The target was the toxin RelE from Lactobacillaceae.

Target sequence: MFDQRTAIALLGLINILENSSSLQDINALMIYNLHKLLGTKKGLYALDIGGRSSSYRLIVRPLDDNEDPTIDSENNLICFYKSIDVIRIEEVSKHYE

Starting antibody Fv, with heavy (HC) and light (LC) chains each numbered sequentially: VH: QVQLQESGPGLVKPSETLSLTCTVSGSSLGYYDWHWVRQPPGKGLEGLGVIDDDDSTNYNSALMSRVTISKDNSKSQVSLKMSSLTAADTAVYYCARVDIGYTIGVWGQGTTVTVSS VL: DIQMTQSPSSLSASLGDRVTISCSASQGILTHLNWYQQKPDGTVKLLIYYASYLESGVPSRFSGSGSGTDYTLTISSLQPEDIATYYCQQGLSLPFTFGGGTKLEIK

Folding the sequences together gives this model.
Amino acid sequence: MFDQRTAIALLGLINILENSSSLQDINALMIYNLHKLLGTKKGLYALDIGGRSSSYRLIVRPLDDNEDPTIDSENNLICFYKSIDVIRIEEVSKHYE
Amino acid sequence: QVQLQESGPGLVKPSETLSLTCTVSGSSLGYYDWHWVRQPPGKGLEGLGVIDDDDSTNYNSALMSRVTISKDNSKSQVSLKMSSLTAADTAVYYCARVDIGYTIGVWGQGTTVTVSS
Amino acid sequence: DIQMTQSPSSLSASLGDRVTISCSASQGILTHLNWYQQKPDGTVKLLIYYASYLESGVPSRFSGSGSGTDYTLTISSLQPEDIATYYCQQGLSLPFTFGGGTKLEIK
């Protein structure tokens, strides 16, 4: 499953998520490479676990004030990230590309 | 066992460009980020920058206009270039591997660079 | 950039002493803190990552603790080979930054 370094890196990322006011706070750190997923994973976002060269990603779903899934309807990613203070963790995924 | 070996000129003149190479053995360049760190005489460690698997770089803001880090995967080499040298750039220069979890787990031995006329 | 401040800048202690080195960050770093040892010959190695996890091969007399902005490296019983300079480094955000170092000497 995970080696210890990856498990501790995931703990670190969870700690950051729990202590951030919005997704923009995470994006501003730069090292987690927050980005939107496409295709069948529309509406989901990925965060690096343990670095850009790591093969693992944390997959999250932004939620609105009613805790319903939401999207960037205005196509303004920074504003969208600032508006998101609740996410749902969907999975840890092994990223191949 | 992973080994990192810095090489380059020991003495360079002011205003010239420093070019250092880190040769990596026992590890691929992939799956890791690579860091250059320097230490002026009698002073602490100063990070210069990081390059990731996709060749994206992040540089120390005080030095970013003068620093370039690159990789050559076929030669297992990570390179540092620093332009417009002054005496303040005299230091020991280390290359290092950034392991999963943003730790600098493997360090080179360091190479001394003196900037003098 | 996140500023890292170490104290003391130098320290003398006797063999067998308990030694404590402090590291303070300019903002909370959520335990994303690493400790490094630089031997007098210039070789550098990782001791502790994520504030408290011991790197493989590092003697158990080394330990780390802390949270928020304040972190501590402890050597429980000082040995001759521990003569070195110790650096903290934050791994929360790029660029990574180091503390100024603590030079440890044996009385």

All structures and binding effects described here were model predictions, and none should be taken as an experimental finding.

## Round 1

Consider HC Tyr102Phe + LC His32Phe + LC Ser93Lys. Together they were predicted to help binding, and the variant became the baseline.

At the tip of CDR-H3, HC Phe102 gave up hydrogen bonds to the backbone of target Ile31 and Gly51, but kept its packing and added target Tyr32. LC Phe32 lost a hydrogen bond to that tyrosine while still covering target Gly12 and Ile16. LC Lys93, like the serine, lay against target Leu29. This largely nonpolar patch may have suited plain aromatic rings, though no edit was tested alone.

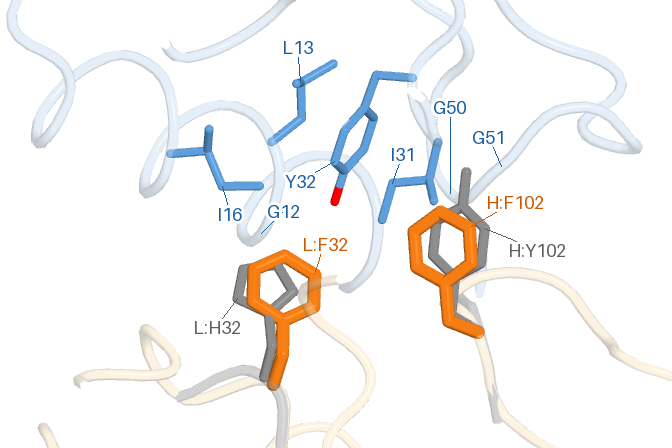
HC Tyr102Phe + LC His32Phe near target Ile16, Ile31 and Tyr32, with old side chains gray, new ones orange and target residues blue. The close-ups each come from a single predicted structure, whose polar contacts are dashed; the text goes by what most predictions agree on, which may be fewer bonds.

## Round 2

The binder bearing HC Asp33Glu + LC Phe32Ile + LC Glu55Phe was predicted to engage the target far less tightly than the baseline.

No reliable pose emerged, leaving only the old contacts as evidence. HC Asp33 had merely grazed target Arg52, but LC Phe32 had covered target Gly12 and Ile16, and LC Glu55 had formed a salt bridge with target Arg5. Losing the ring or the charge could have been costly.

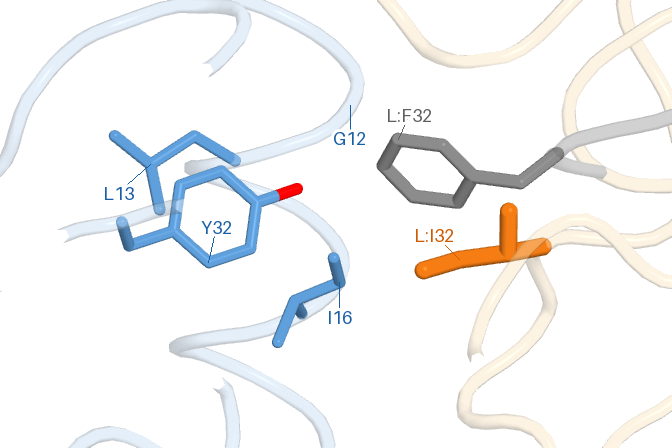
LC Phe32Ile beside target Gly12, Leu13, Ile16 and Tyr32.

## Round 3

HC Asp33Asn + LC Leu30Glu + LC Leu92Ile made the binder bind worse in the model.

HC Asn33 remained marginal, and LC Ile92 added contact with target Leu29. In CDR-L1, LC Glu30 hydrogen-bonded to target Asn15 and Asn19, but the leucine's backbone bond to that Asn15 disappeared. Placing a charge against target Ile16 may have outweighed the new bonds.

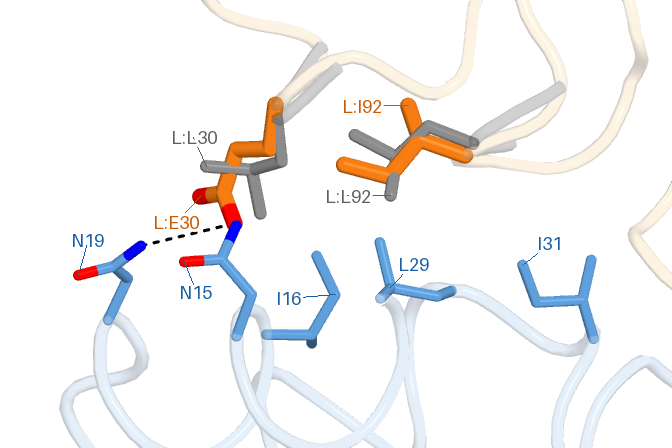
LC Leu30Glu + LC Leu92Ile near target Asn15, Ile16, Asn19 and Leu29.

## Round 4

In this binder, LC Leu30Trp + LC Phe32Pro + LC Leu94Ile reduced predicted binding.

LC Trp30 retained the leucine's contacts and LC Ile94 still met target Ile31, but LC Pro32 no longer reached target Gly12. Glycine leaves a shallow spot on a helix that a ring can cover, and proline was probably too short. Hydrogen bonds from HC Ile100 to target Arg5 and LC Tyr49 to target Gln4 also vanished.

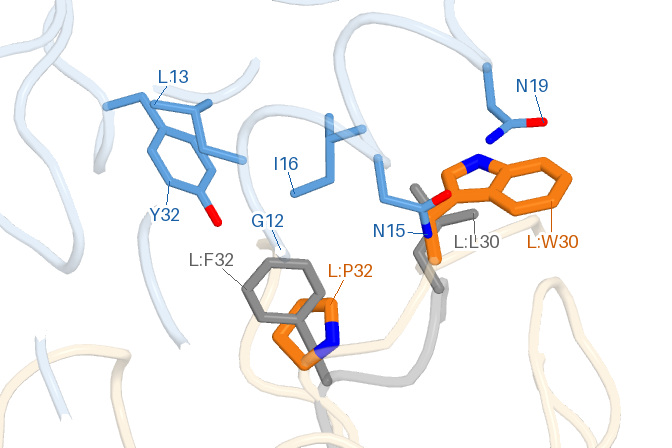
LC Leu30Trp + LC Phe32Pro beside target Gly12, Asn15 and Ile16.

## Round 5

Take HC Asp53Arg + LC Tyr49Lys + LC Lys93Asp. The set was predicted to hurt binding severely.

The model could not place this variant confidently. The framework residue LC Tyr49 had hydrogen-bonded to target Gln4 and rested against target Arg5 and Ile8, so lysine plausibly brought repulsion from the arginine. HC Asp53 had lacked a steady partner, while LC Lys93 had touched target Leu29.

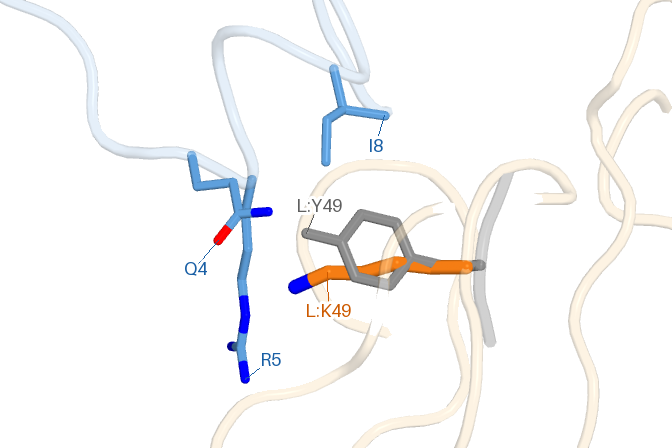
LC Tyr49Lys beside target Gln4, Arg5 and Ile8.

## Round 6

The binder bearing HC Ser56Asn + LC Leu92Tyr was expected to engage the target more tightly, and it became the baseline.

HC position 56 had no lasting target contact before or after. In CDR-L3, LC Tyr92 lay against target Ile16, as leucine had. A broader ring may have covered it better, but the contacts did not explain the gain.

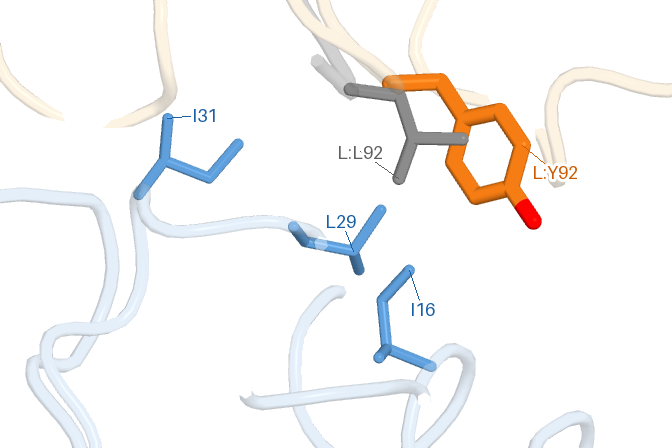
LC Leu92Tyr near target Ile16, Leu29 and Ile31.

## Round 7

HC Asp33Leu + HC Asp54Glu + LC Thr31Ser made the binder bind better in the model, and all were carried into the baseline.

In CDR-H2, HC Glu54 preserved the salt bridge to target Arg52. HC Leu33 and LC Ser31 shed faint contacts with target Arg52 and Asn15, respectively. HC Tyr31 exchanged a backbone bond to target Ser53 for packing against target Arg52, while HC Ile100 lost packing with target Arg5 and Thr6. These mixed changes offered no clear cause.

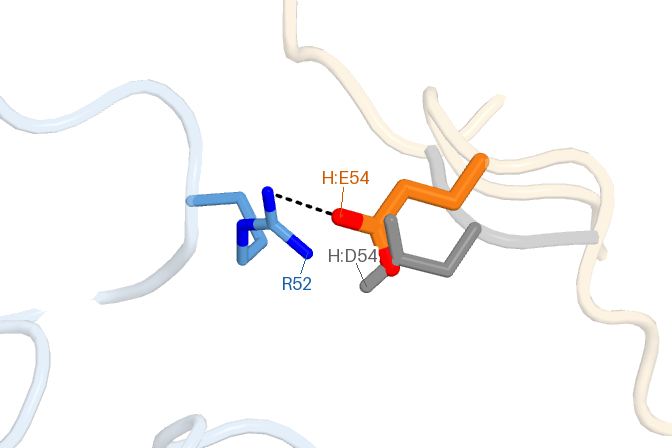
HC Asp54Glu beside target Arg52.

## Round 8

In this binder, HC Tyr32Gln + LC Tyr50Thr + LC Leu94Arg sharply reduced predicted binding.

No dependable pose was found. In CDR-L2, LC Tyr50 had spanned target Ile8, Leu11 and Gly12 and hydrogen-bonded to target Asn15, a reach threonine lacks. The other edits removed a ring beside target Ser53 and put a charge where leucine had met target Ile31. Any of these could have contributed.

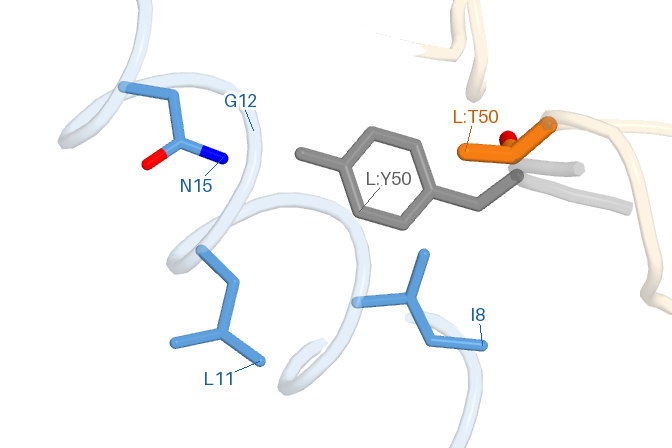
LC Tyr50Thr beside target Ile8, Leu11, Gly12 and Asn15.

## Round 9

Now consider LC Tyr50Trp + LC Leu94Met. The pair was predicted to hurt binding greatly.

LC Trp50 covered the same helical surface but lost the hydrogen bond to target Asn15, while LC Met94 still touched target Ile31. This suggested that tyrosine's hydroxyl mattered as well as its ring, although the methionine could have shared the blame.

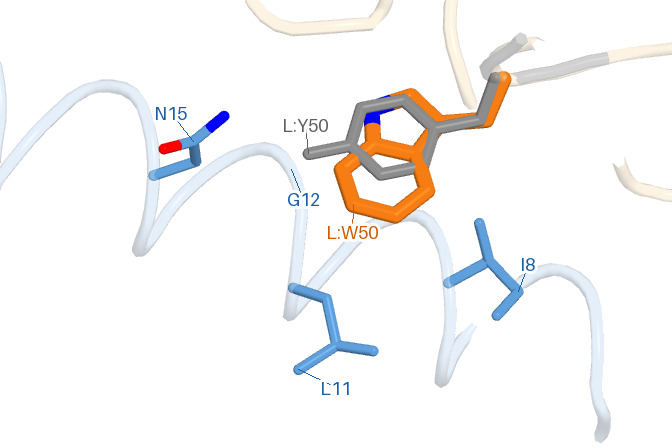
LC Tyr50Trp beside target Ile8, Leu11, Gly12 and Asn15.

## Round 10

The binder bearing HC Asn58Lys + LC Tyr50His + LC Leu94Phe was predicted to hold the target far less tightly than the baseline.

Its placement was uncertain. HC Asn58 had made no steady contact, so suspicion fell on the light chain: histidine was probably too short to span target Ile8 to Asn15, and phenylalanine may have crowded target Ile31.

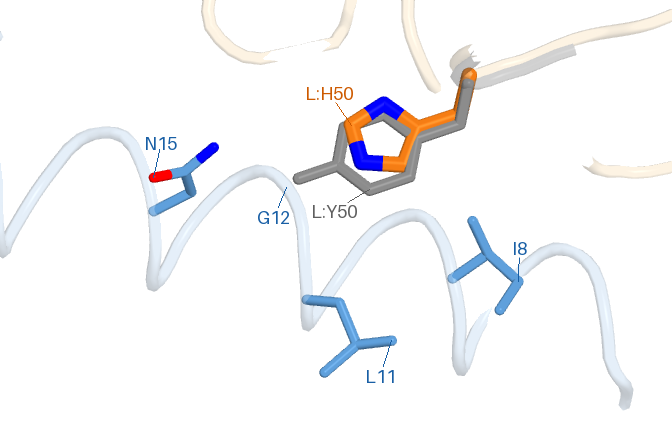
LC Tyr50His laid onto the earlier design's pose, near target Ile8, Leu11, Gly12 and Asn15.

## Round 11

HC Gly101Trp + LC Tyr50Thr made the binder bind much worse in the model.

Again there was no trustworthy pose. HC Gly101 had bonded backbone to backbone with target Gly50, a close approach that probably left little room for tryptophan. Its effect could not be separated from the loss of the LC Tyr50 ring.

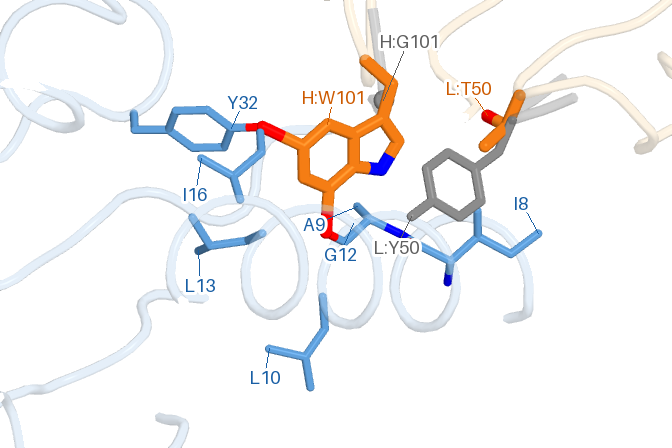
HC Gly101Trp + LC Tyr50Thr near target Ile8, Ala9, Gly12 and Leu13.

## Round 12

In this binder, LC Tyr53Leu + LC Tyr92Ser greatly reduced predicted binding.

The tyrosines had rested against target Ile8 and Ile16, respectively, at opposite ends of the contacted helix. Smaller side chains may have left both isoleucines poorly covered, but no convincing pose was available to check this.

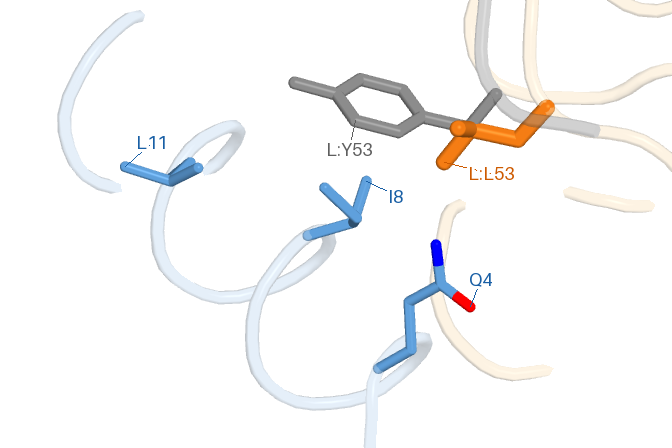
LC Tyr53Leu near target Gln4, Ile8 and Leu11.

## Round 13

Take next HC Tyr31Trp + HC Tyr32His + LC Leu30Asp. They were predicted to hurt binding badly.

In CDR-H1, HC Trp31 left target Arg52 for target His95 and Glu97, and both new HC residues hydrogen-bonded to target Ser53. However, LC Asp30 kept only target Ile16, losing target Asn15 and Asn19, and LC Tyr50 also lost its bond to target Asn15. The new peripheral contacts apparently could not make up for a loosened grip on the helix.

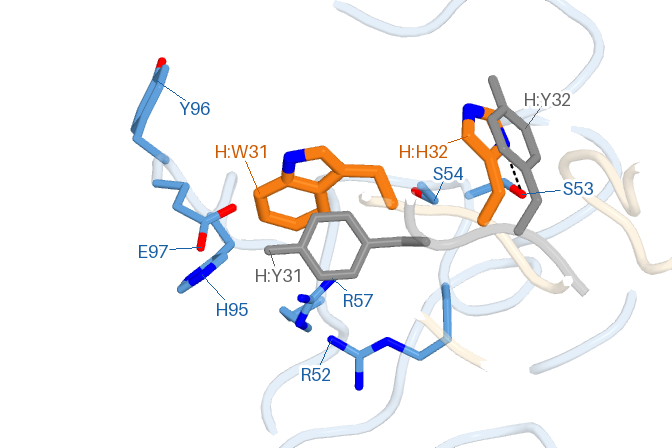
HC Tyr31Trp + HC Tyr32His near target Arg52, Ser53, His95 and Glu97.

## Round 14

The binder bearing HC Tyr31Asn + LC Tyr49Leu + LC Tyr50Val was expected to engage the target much less tightly than the baseline.

HC Asn31 only brushed target Arg52. LC Leu49 lost the bond to target Gln4 and scarcely reached target Arg5 and Ile8, while LC Val50 retained only that isoleucine. Hydrophobicity without tyrosine's reach and hydroxyl seemed insufficient.

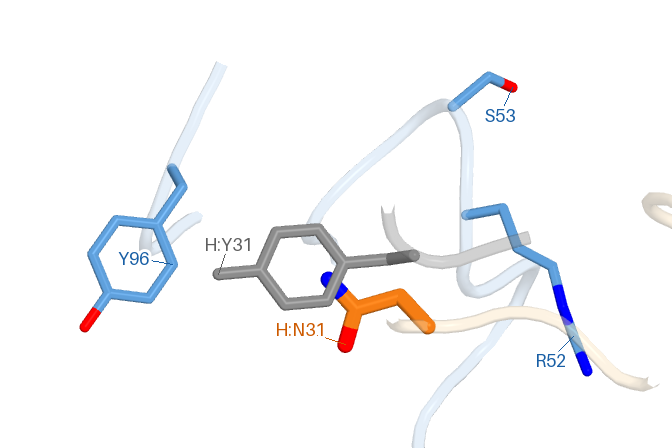
HC Tyr31Asn near target Arg52, Ser53 and Tyr96.

## Round 15

HC Tyr31His + HC Tyr32Leu + LC Tyr50His made the binder bind worse in the model.

HC His31 traded target Arg52 for a hydrogen bond to target Glu97, and HC Leu32 stayed against target Ser53. LC His50 touched only target Ile8, and neither it nor the LC Leu30 backbone bonded to target Asn15. The smaller ring again appeared unable to span the helix.

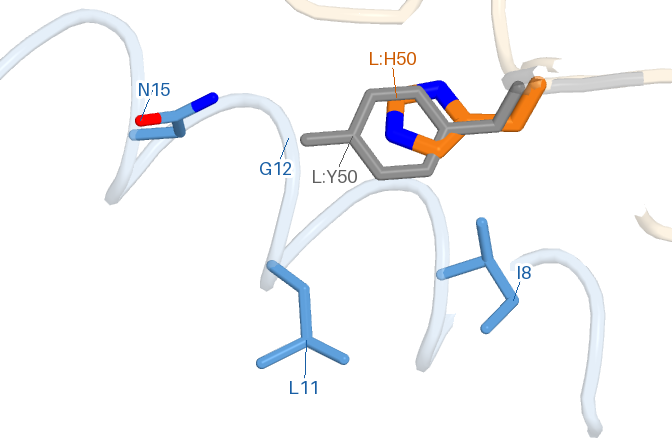
LC Tyr50His beside target Ile8, Leu11, Gly12 and Asn15.

## Round 16

In this binder, LC Tyr50Arg + LC Tyr53Phe steeply reduced predicted binding.

LC Phe53 preserved the contact with target Ile8, but LC Arg50 lost target Leu11, Gly12 and Asn15. Hydrogen bonds from LC Leu30 and LC Tyr49 also disappeared. A long, flexible, charged side chain was probably a poor substitute for a flat ring.

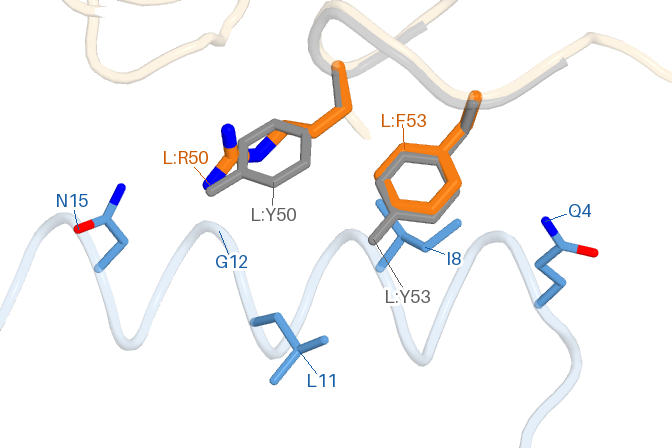
LC Tyr50Arg + LC Tyr53Phe near target Ile8, Leu11, Gly12 and Asn15.

## Round 17

Consider HC Glu54Lys + HC Ile100Thr + LC Leu30Phe. They were predicted to hurt binding.

HC Lys54 replaced the salt bridge to target Arg52 with neighboring positive charges, a likely penalty. HC Thr100 gained hydrogen bonds to target Ser53 but stopped touching target Ser54. LC Phe30 kept its backbone bond to target Asn15 while losing the packing there.

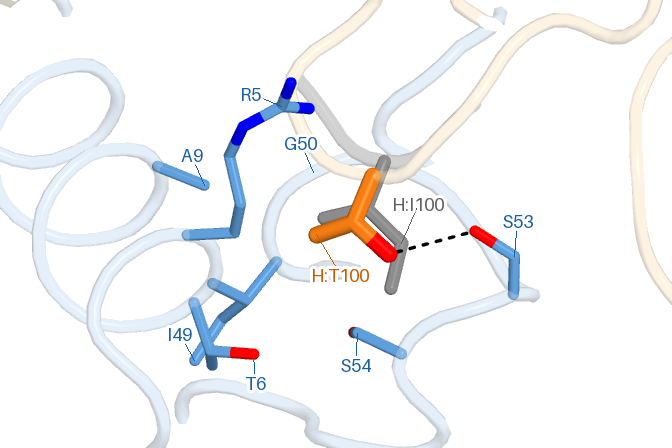
HC Ile100Thr near target Arg5, Gly50, Ser53 and Ser54.

## Round 18

The binder bearing HC Tyr31Gly + HC Ile100Val + LC Lys93Gln was predicted to engage the target less tightly than the baseline.

HC Val100 kept the isoleucine's contacts, and both it and HC Gly31 gained backbone bonds to target Ser53. Yet glycine could not cover target Arg52, and LC Gln93 hardly reached target Leu29. Lost side-chain packing may have outweighed the added bonds.

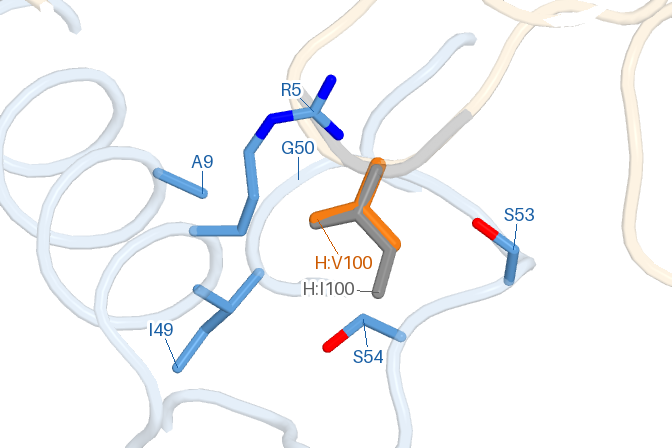
HC Ile100Val near target Arg5, Gly50, Ser53 and Ser54.

## What the target wanted

The best design came from round 7 and carried the edits of rounds 1, 6 and 7. It had a confidently modelled interface and was predicted to bind far better than the start.

Final sequence: VH: QVQLQESGPGLVKPSETLSLTCTVSGSSLGYYLWHWVRQPPGKGLEGLGVIDDEDNTNYNSALMSRVTISKDNSKSQVSLKMSSLTAADTAVYYCARVDIGFTIGVWGQGTTVTVSS VL: DIQMTQSPSSLSASLGDRVTISCSASQGILSFLNWYQQKPDGTVKLLIYYASYLESGVPSRFSGSGSGTDYTLTISSLQPEDIATYYCQQGYKLPFTFGGGTKLEIK

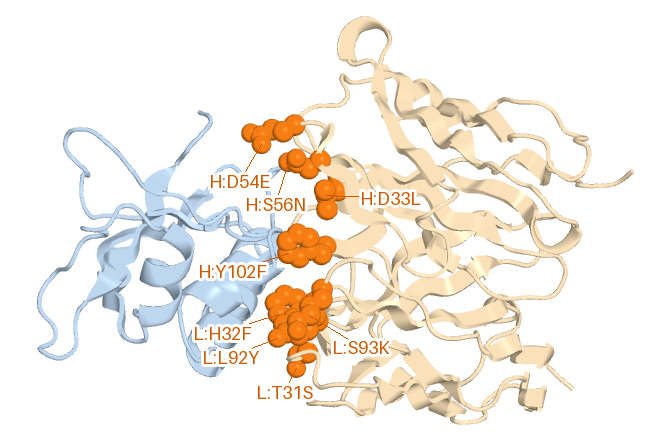
The final complex, with target pale blue, binder pale orange and side chains that differ from the start as orange spheres.

The predictions favored aromatic cover along the target helix from Gln4 to Asn19, supplied by LC Tyr49, Tyr50, Tyr53, Phe32 and Tyr92. LC Tyr50 combined broad packing with a hydrogen bond to target Asn15, and every variant replacing it fared worse, though always alongside other edits. Leucine remained the preferred residue at LC 30, against target Ile16, and at LC 94, against target Ile31.

In the heavy chain, the predictions favored Ile100, Gly101 and Phe102 fitted closely around target Gly50, with Tyr31 and Tyr32 against target Arg52 and Ser53. They also favored acids facing the target's arginines: LC Glu55 at target Arg5, and HC Asp53 and Glu54 at target Arg52.

The changes to avoid, by these predictions, were positive charge near those arginines, acids at LC 30, bulk at HC 101, and smaller side chains in place of the rings covering the helix. Extra hydrogen bonds at the edge of the interface did not rescue designs that gave up packing.